Scientist: The target is a phosphoesterase from Bacillota: MRIIVVSDSHGDAFAIRSVIERQRSAAMLIHLGDGERDMLEVEGCLGPMRAVRLRGNCDLGSVSPSSCIEFAGGQKIYCTHGYAEAVKFGFSALEQKAREQGAAVALFGHTHEPYYEYRDGLHLFNPGSIRHDDYGVVDIDGRSIVCIHMKIN

The starting design is a 90-residue minibinder: GKLEAKNGYEPIINKGPYAYFFVETTDGDYYVIKLSKKDANKYYKDANKIFEKLDEKFEVKELEEDERSPNLDVDEMKKLVEKYFGVKFN

Predicted structure:
């Protein structure tokens, strides 16, 4: 199963649309927050693709959750914007929450910095900010988990 | 001449303890470079720092002419990593 992961779009709905069009084979798009409203502008482009959206610290008035659990390709995924986990200061809280949920993948944003780490069976992955042309693709097929940093341009 | 990354506009495939960095040079050559996670995180923002250390530190494969594309998709990139590094993705 292929998942598009975008974060911190901050008004750049066009970049999200470009990624959707580039990655048409993906079954799912996860927006990790700080630009949740940008997803309203791309809903018509999704086709069969399922969208998940989270509330970031800049998404004022949003009723969406700041974190969630998703299931894809036989694996559990912990998705969070990352503000609540203080990810700008380290990944201990993020790792703890993901492991408590039994997740194999922890997706986070907030820092605007692409990041990948593999820690004792847990994949930590930040796609970066799509406003900076950074996004992610996560492929999951049973035990095979591949996290890919992509650029639009 | 000195190898130089065209624009840092290259994907990175991350699998377990390794990352596979795709780089186009300003001369139009393409490379796939196997990195540890530590090195990938250190050099992700600046592919040219990878080139400064190519011969000393990293497993490097130059792509053949028919394997080059400015629009390689994820599946094509995975096949190249499987071919050159013996990795299985499925």

Where do they meet?

Colleague: Mostly along the target's strands. The binder's first strand pairs with the backbone of target Cys147 and His149. Its first helix lies against the target stretch from Glu113 to Tyr118, and its third helix meets target Arg2, Asp139, Ile148 and Met150. All structures and changes in binding here are predicted, with nothing measured. Each round is compared with the parent, the best design up to that point.

Scientist: What does D75Q do, in the third helix?

Colleague: The modelled interaction gets much weaker. Binder Asp75 forms a salt bridge with target Arg2, though it also sits near the like charge of target Asp139. With neutral glutamine, the binder has no reliable placement. The bridge probably outweighs that repulsion, and the parent stays.

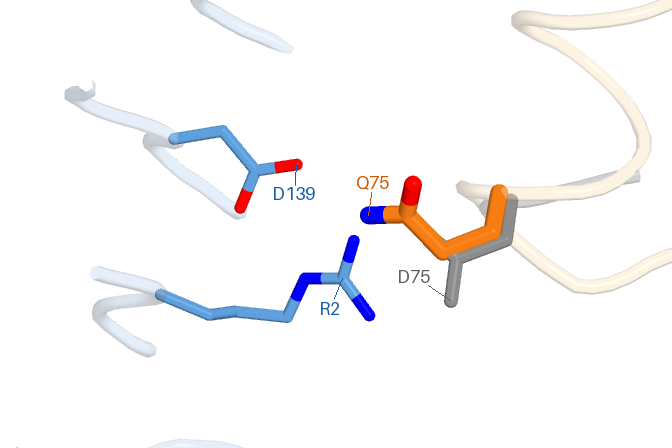
D75Q laid onto the parent's pose, with the old side chain gray, the new one orange, and target Arg2 and Asp139 blue. The close-ups each come from a single predicted structure, whose polar contacts are dashed; the text counts only contacts that most of the models share.

Scientist: And I13E, in the first strand?

Colleague: Predicted binding falls sharply. Binder Ile13 rests against target Ile148, while the glutamate variant finds no convincing position. Putting a charge against that hydrocarbon side chain likely costs hydration and offers little in return.

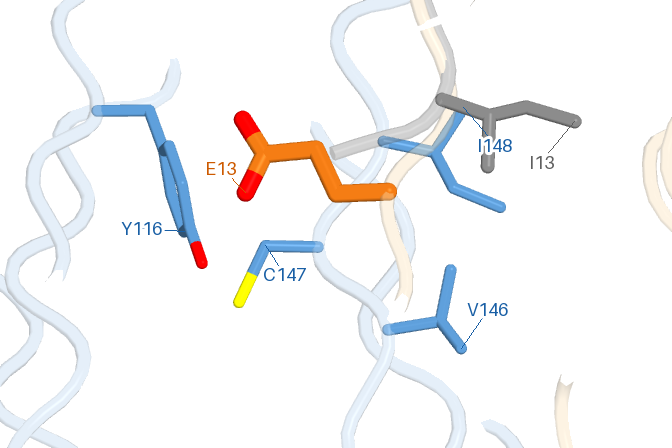
I13E laid onto the parent's pose, beside target Tyr116, Val146, Cys147 and Ile148.

Scientist: What about Y9D, in a loop, together with V74D, in the third helix?

Colleague: The pair greatly weakens the modelled interaction. In the parent, Tyr9 lies against target Lys151, and Val74 against target Arg2, Ile148 and Met150. The new complex is too uncertain to read. Short, charged aspartates may replace that packing poorly, but this round cannot divide the blame.

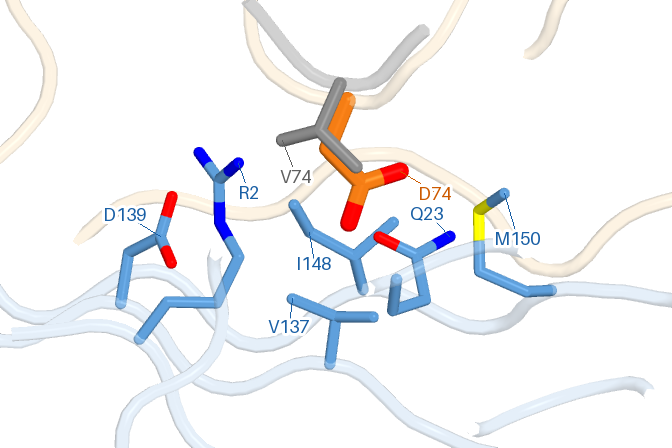
V74D laid onto the parent's pose, with target Arg2, Gln23, Val137, Asp139, Ile148 and Met150.

Scientist: How does G16I fare, in the loop after the first strand?

Colleague: It comes out far weaker in the prediction. The backbone of binder Gly16 hydrogen-bonds to target Tyr116, and with isoleucine no dependable arrangement emerges. A side chain that branches right beside the backbone may suit this loop badly.

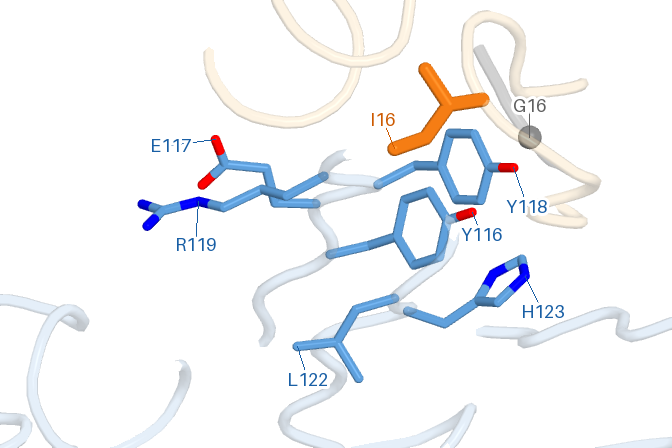
G16I laid onto the parent's pose, near target Tyr116, Glu117, Tyr118 and His123.

Scientist: What happens with I12A, in the first strand?

Colleague: Computed binding gets much weaker, so the starting design remains the parent. Binder Ile12 shares a backbone hydrogen bond with target His149. Alanine could make that bond too, yet the variant cannot be placed with confidence. The contacts don't explain this; perhaps isoleucine, which favors strands, helps hold the binder in shape.

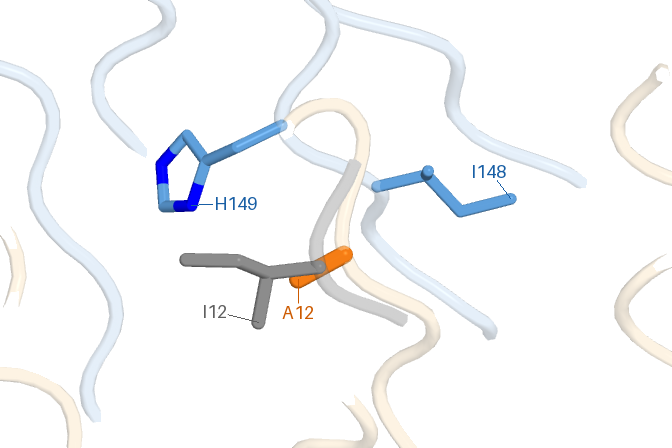
I12A laid onto the parent's pose, beside target Ile148 and His149.

Scientist: And K15A, further along that strand?

Colleague: The modelled interaction gets stronger, and this becomes the parent. Binder Lys15 only grazes target Tyr116, Ser144 and Ile145, and alanine still brushes Tyr116 and Ile145. No new contact accounts for the gain. It may help to remove a flexible, charged side chain that has no partner on the target.

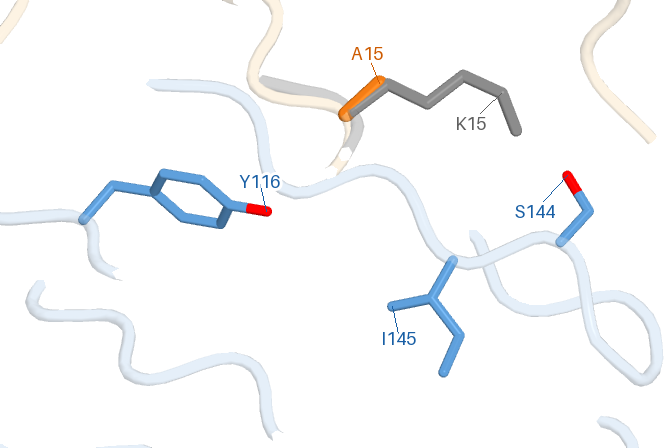
K15A with target Tyr116, Ser144 and Ile145.

Scientist: What does K37A do, in the first helix?

Colleague: It strengthens predicted binding and is carried forward. In the current parent, Lys37 lies against target Glu117 and forms a salt bridge with it. Ala37 sits against target Tyr116 instead, and binder Asn41 picks up packing against target Tyr115. A small side chain may let the helix settle against these rings, which seems worth more than the bridge.

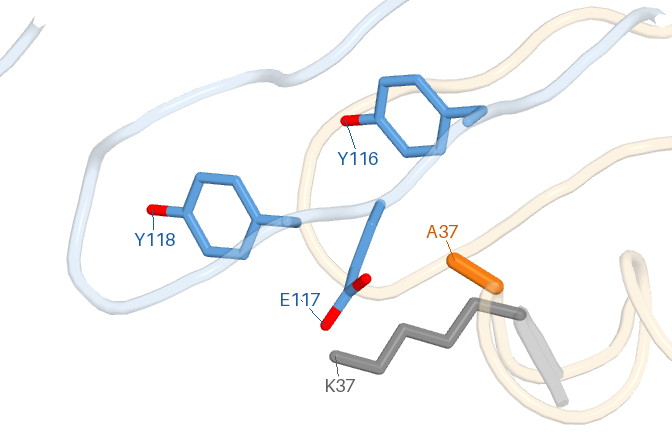
K37A with target Tyr116, Glu117 and Tyr118.

Scientist: How about N14K, in the first strand?

Colleague: The modelled interaction weakens, so Asn14 stays. Both residues touch target Tyr116 and Cys147, pair with the Cys147 backbone and hydrogen-bond to target His149. Asparagine also uses its side chain to bond to the Cys147 backbone, and lysine loses that link. The short amide appears well suited to fastening the strands together.

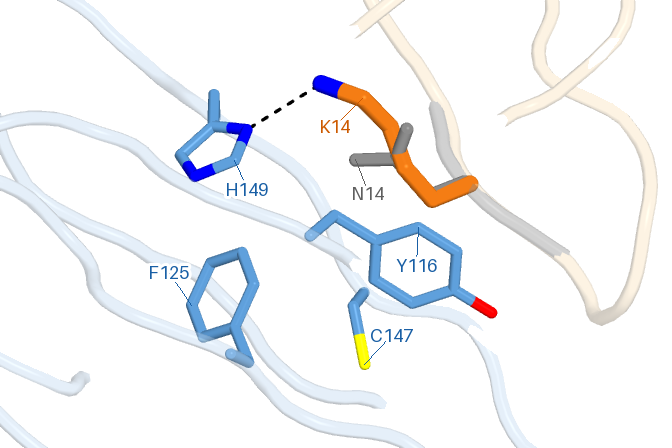
N14K with target Tyr116, Phe125, Cys147 and His149.

Scientist: What comes of I13L and A15F together, on the same strand?

Colleague: Binding is predicted to get stronger, and both swaps enter the parent. Leu13 keeps isoleucine's contact with target Ile148 and adds target Val146. Phe15 presses against target Ile145 and Val146, which alanine only skimmed. Meanwhile binder Met77 gains target Ile148, and binder Val74 loses target Met150. Fuller coverage of the target's hydrophobic strand is a plausible reason, though neither swap can be credited alone.

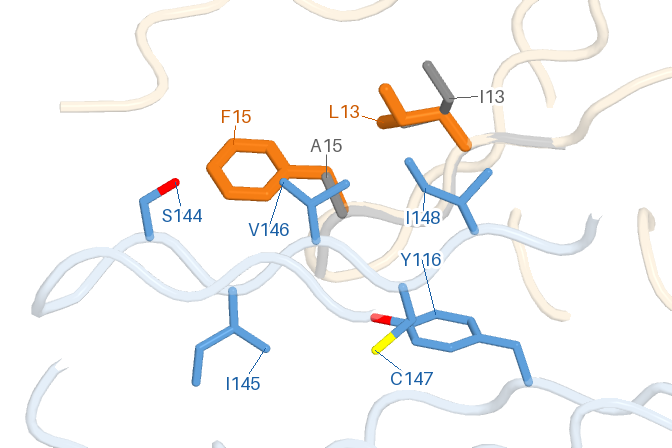
I13L and A15F with target Tyr116 and Ser144 through Ile148.

Scientist: And V74K, in the third helix?

Colleague: That makes the modelled interaction far weaker, and it is dropped. Binder Val74 nestles among target Arg2, Val137, Asp139 and Ile148. Lysine forms a salt bridge with Asp139, but loses Val137 and brings positive charge beside Arg2. The bridge from binder Asp75 to Arg2 disappears, as does the packing of binder Leu13 against target Ile148 and of binder Met77 against target Met150. Binder Tyr44 gains a hydrogen bond to target His149, but the disruption apparently outweighs the gains.

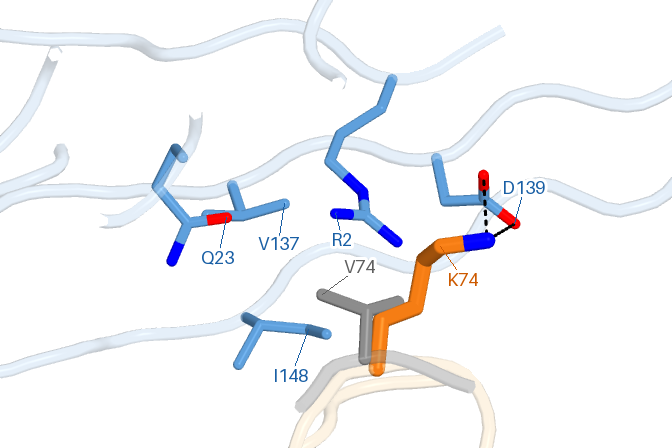
V74K with target Arg2, Gln23, Val137, Asp139 and Ile148.

Scientist: What about P17D, in the loop after the first strand?

Colleague: Predicted binding is about the same, and the parent stands. Binder Pro17 leans on target Tyr118, which aspartate hardly reaches, while binder Phe15 gains contact with target Ser144. Either the proline contact matters little or the changes offset each other.

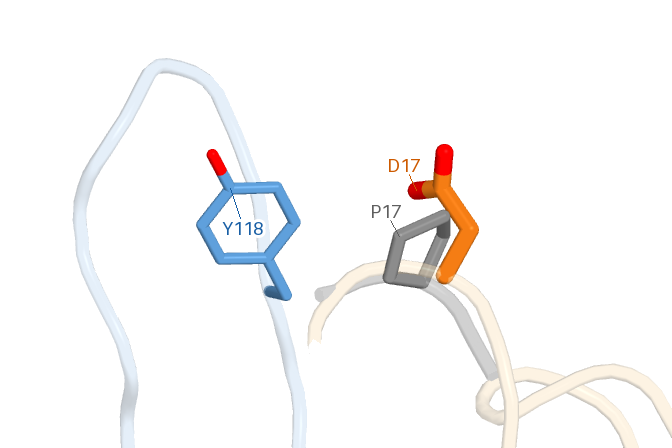
P17D beside target Tyr118.

Scientist: How does F15Y fare, back in the strand?

Colleague: The modelled interaction holds roughly level, so Phe15 is kept. Tyrosine covers target Ile145 and Val146 just as phenylalanine does. The shared ring presumably does the packing, with no evident benefit from the hydroxyl.

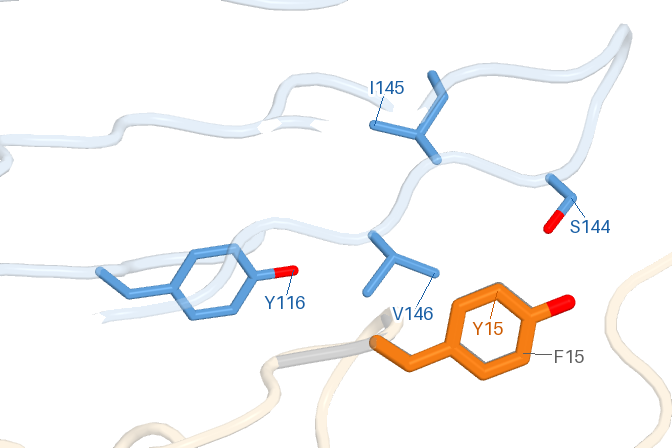
F15Y with target Tyr116, Ser144, Ile145 and Val146.

Scientist: What does V74A do, in the third helix?

Colleague: It leaves computed binding essentially unchanged, and valine stays. Alanine makes only glancing contact with target Arg2, Val137, Asp139 and Ile148, where valine fits closely, and binder Met77 loses target Met150. Since lysine is so costly here, avoiding a long, charged side chain seems to matter more than filling the space.

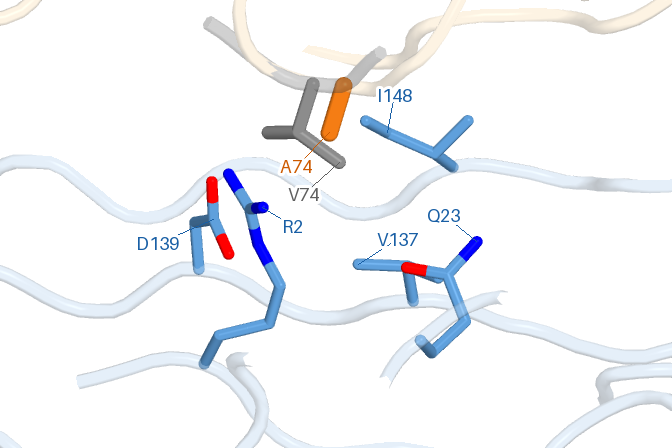
V74A with target Arg2, Gln23, Val137, Asp139 and Ile148.

Scientist: And G16Y, in the loop after the first strand?

Colleague: There is little change in the modelled interaction, and the parent keeps glycine. The backbone bond to target Tyr116 gives way to packing against target Tyr118, while binder Pro17 loses its own contact with that ring. So glycine is not essential here. Tyrosine branches further from the backbone than isoleucine and may fit more easily, although the two swaps have different parents.

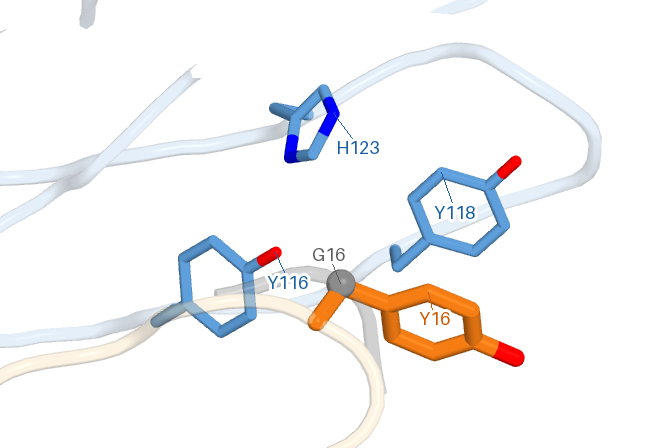
G16Y with target Tyr116, Tyr118 and His123.

Scientist: What about E10T, in the loop before the first strand?

Colleague: Predicted strength stays about where it is, and the swap is not kept. Binder Glu10 has no lasting contact with the target, and threonine just brushes target His149. Binder Asn90 gains a hydrogen bond to the backbone of target Asp141 and contact with target Ser144, without clear benefit.

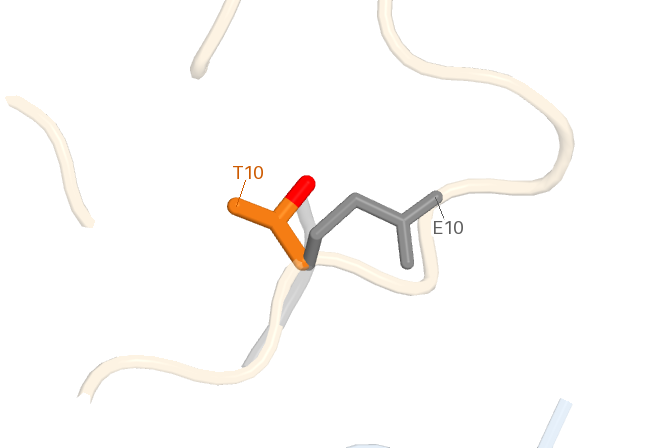
E10T, with no target residue near enough to be drawn.

Scientist: Which design ranks best overall?

Colleague: The one carrying I13L, K15F and K37A relative to the start. Its modelled interaction is far stronger than the starting design's, and its interface is predicted with confidence. Its sequence is: GKLEAKNGYEPILNFGPYAYFFVETTDGDYYVIKLSAKDANKYYKDANKIFEKLDEKFEVKELEEDERSPNLDVDEMKKLVEKYFGVKFN

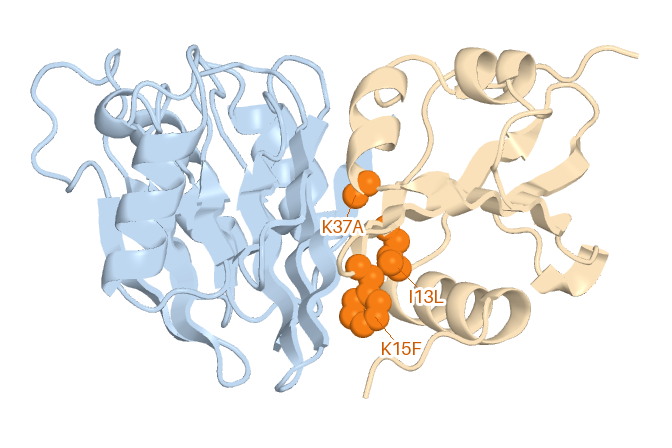
The whole final complex, with the target pale blue, the binder pale orange, and the side chains changed by I13L, K15F and K37A as orange spheres.

Scientist: So what does this target want from a binder?

Colleague: The predictions favor a strand paired with target Cys147 and His149, with isoleucine at binder position 12 and asparagine's hydrogen-bonding amide at 14. They favor hydrophobic cover for target Ile145, Val146 and Ile148, supplied jointly by leucine at 13 and an aromatic ring at 15.

In the binder's first helix, they prefer a small residue at 37 against target Tyr116, with Asn41 alongside. In the third, they favor an acid at 75 facing target Arg2 and a compact nonpolar residue at 74. Binder Met77 adds packing, and binder Lys45 and Lys78 bridge to target Glu113 and Asp139 respectively, though no swap tests those positions.

Binder positions 10, 16 and 17 tolerate some change. The predictions argue against glutamate at 13, lysine at 14, 15, 37 or 74, alanine at 12, glutamine at 75 and, at least in the starting design, isoleucine at 16.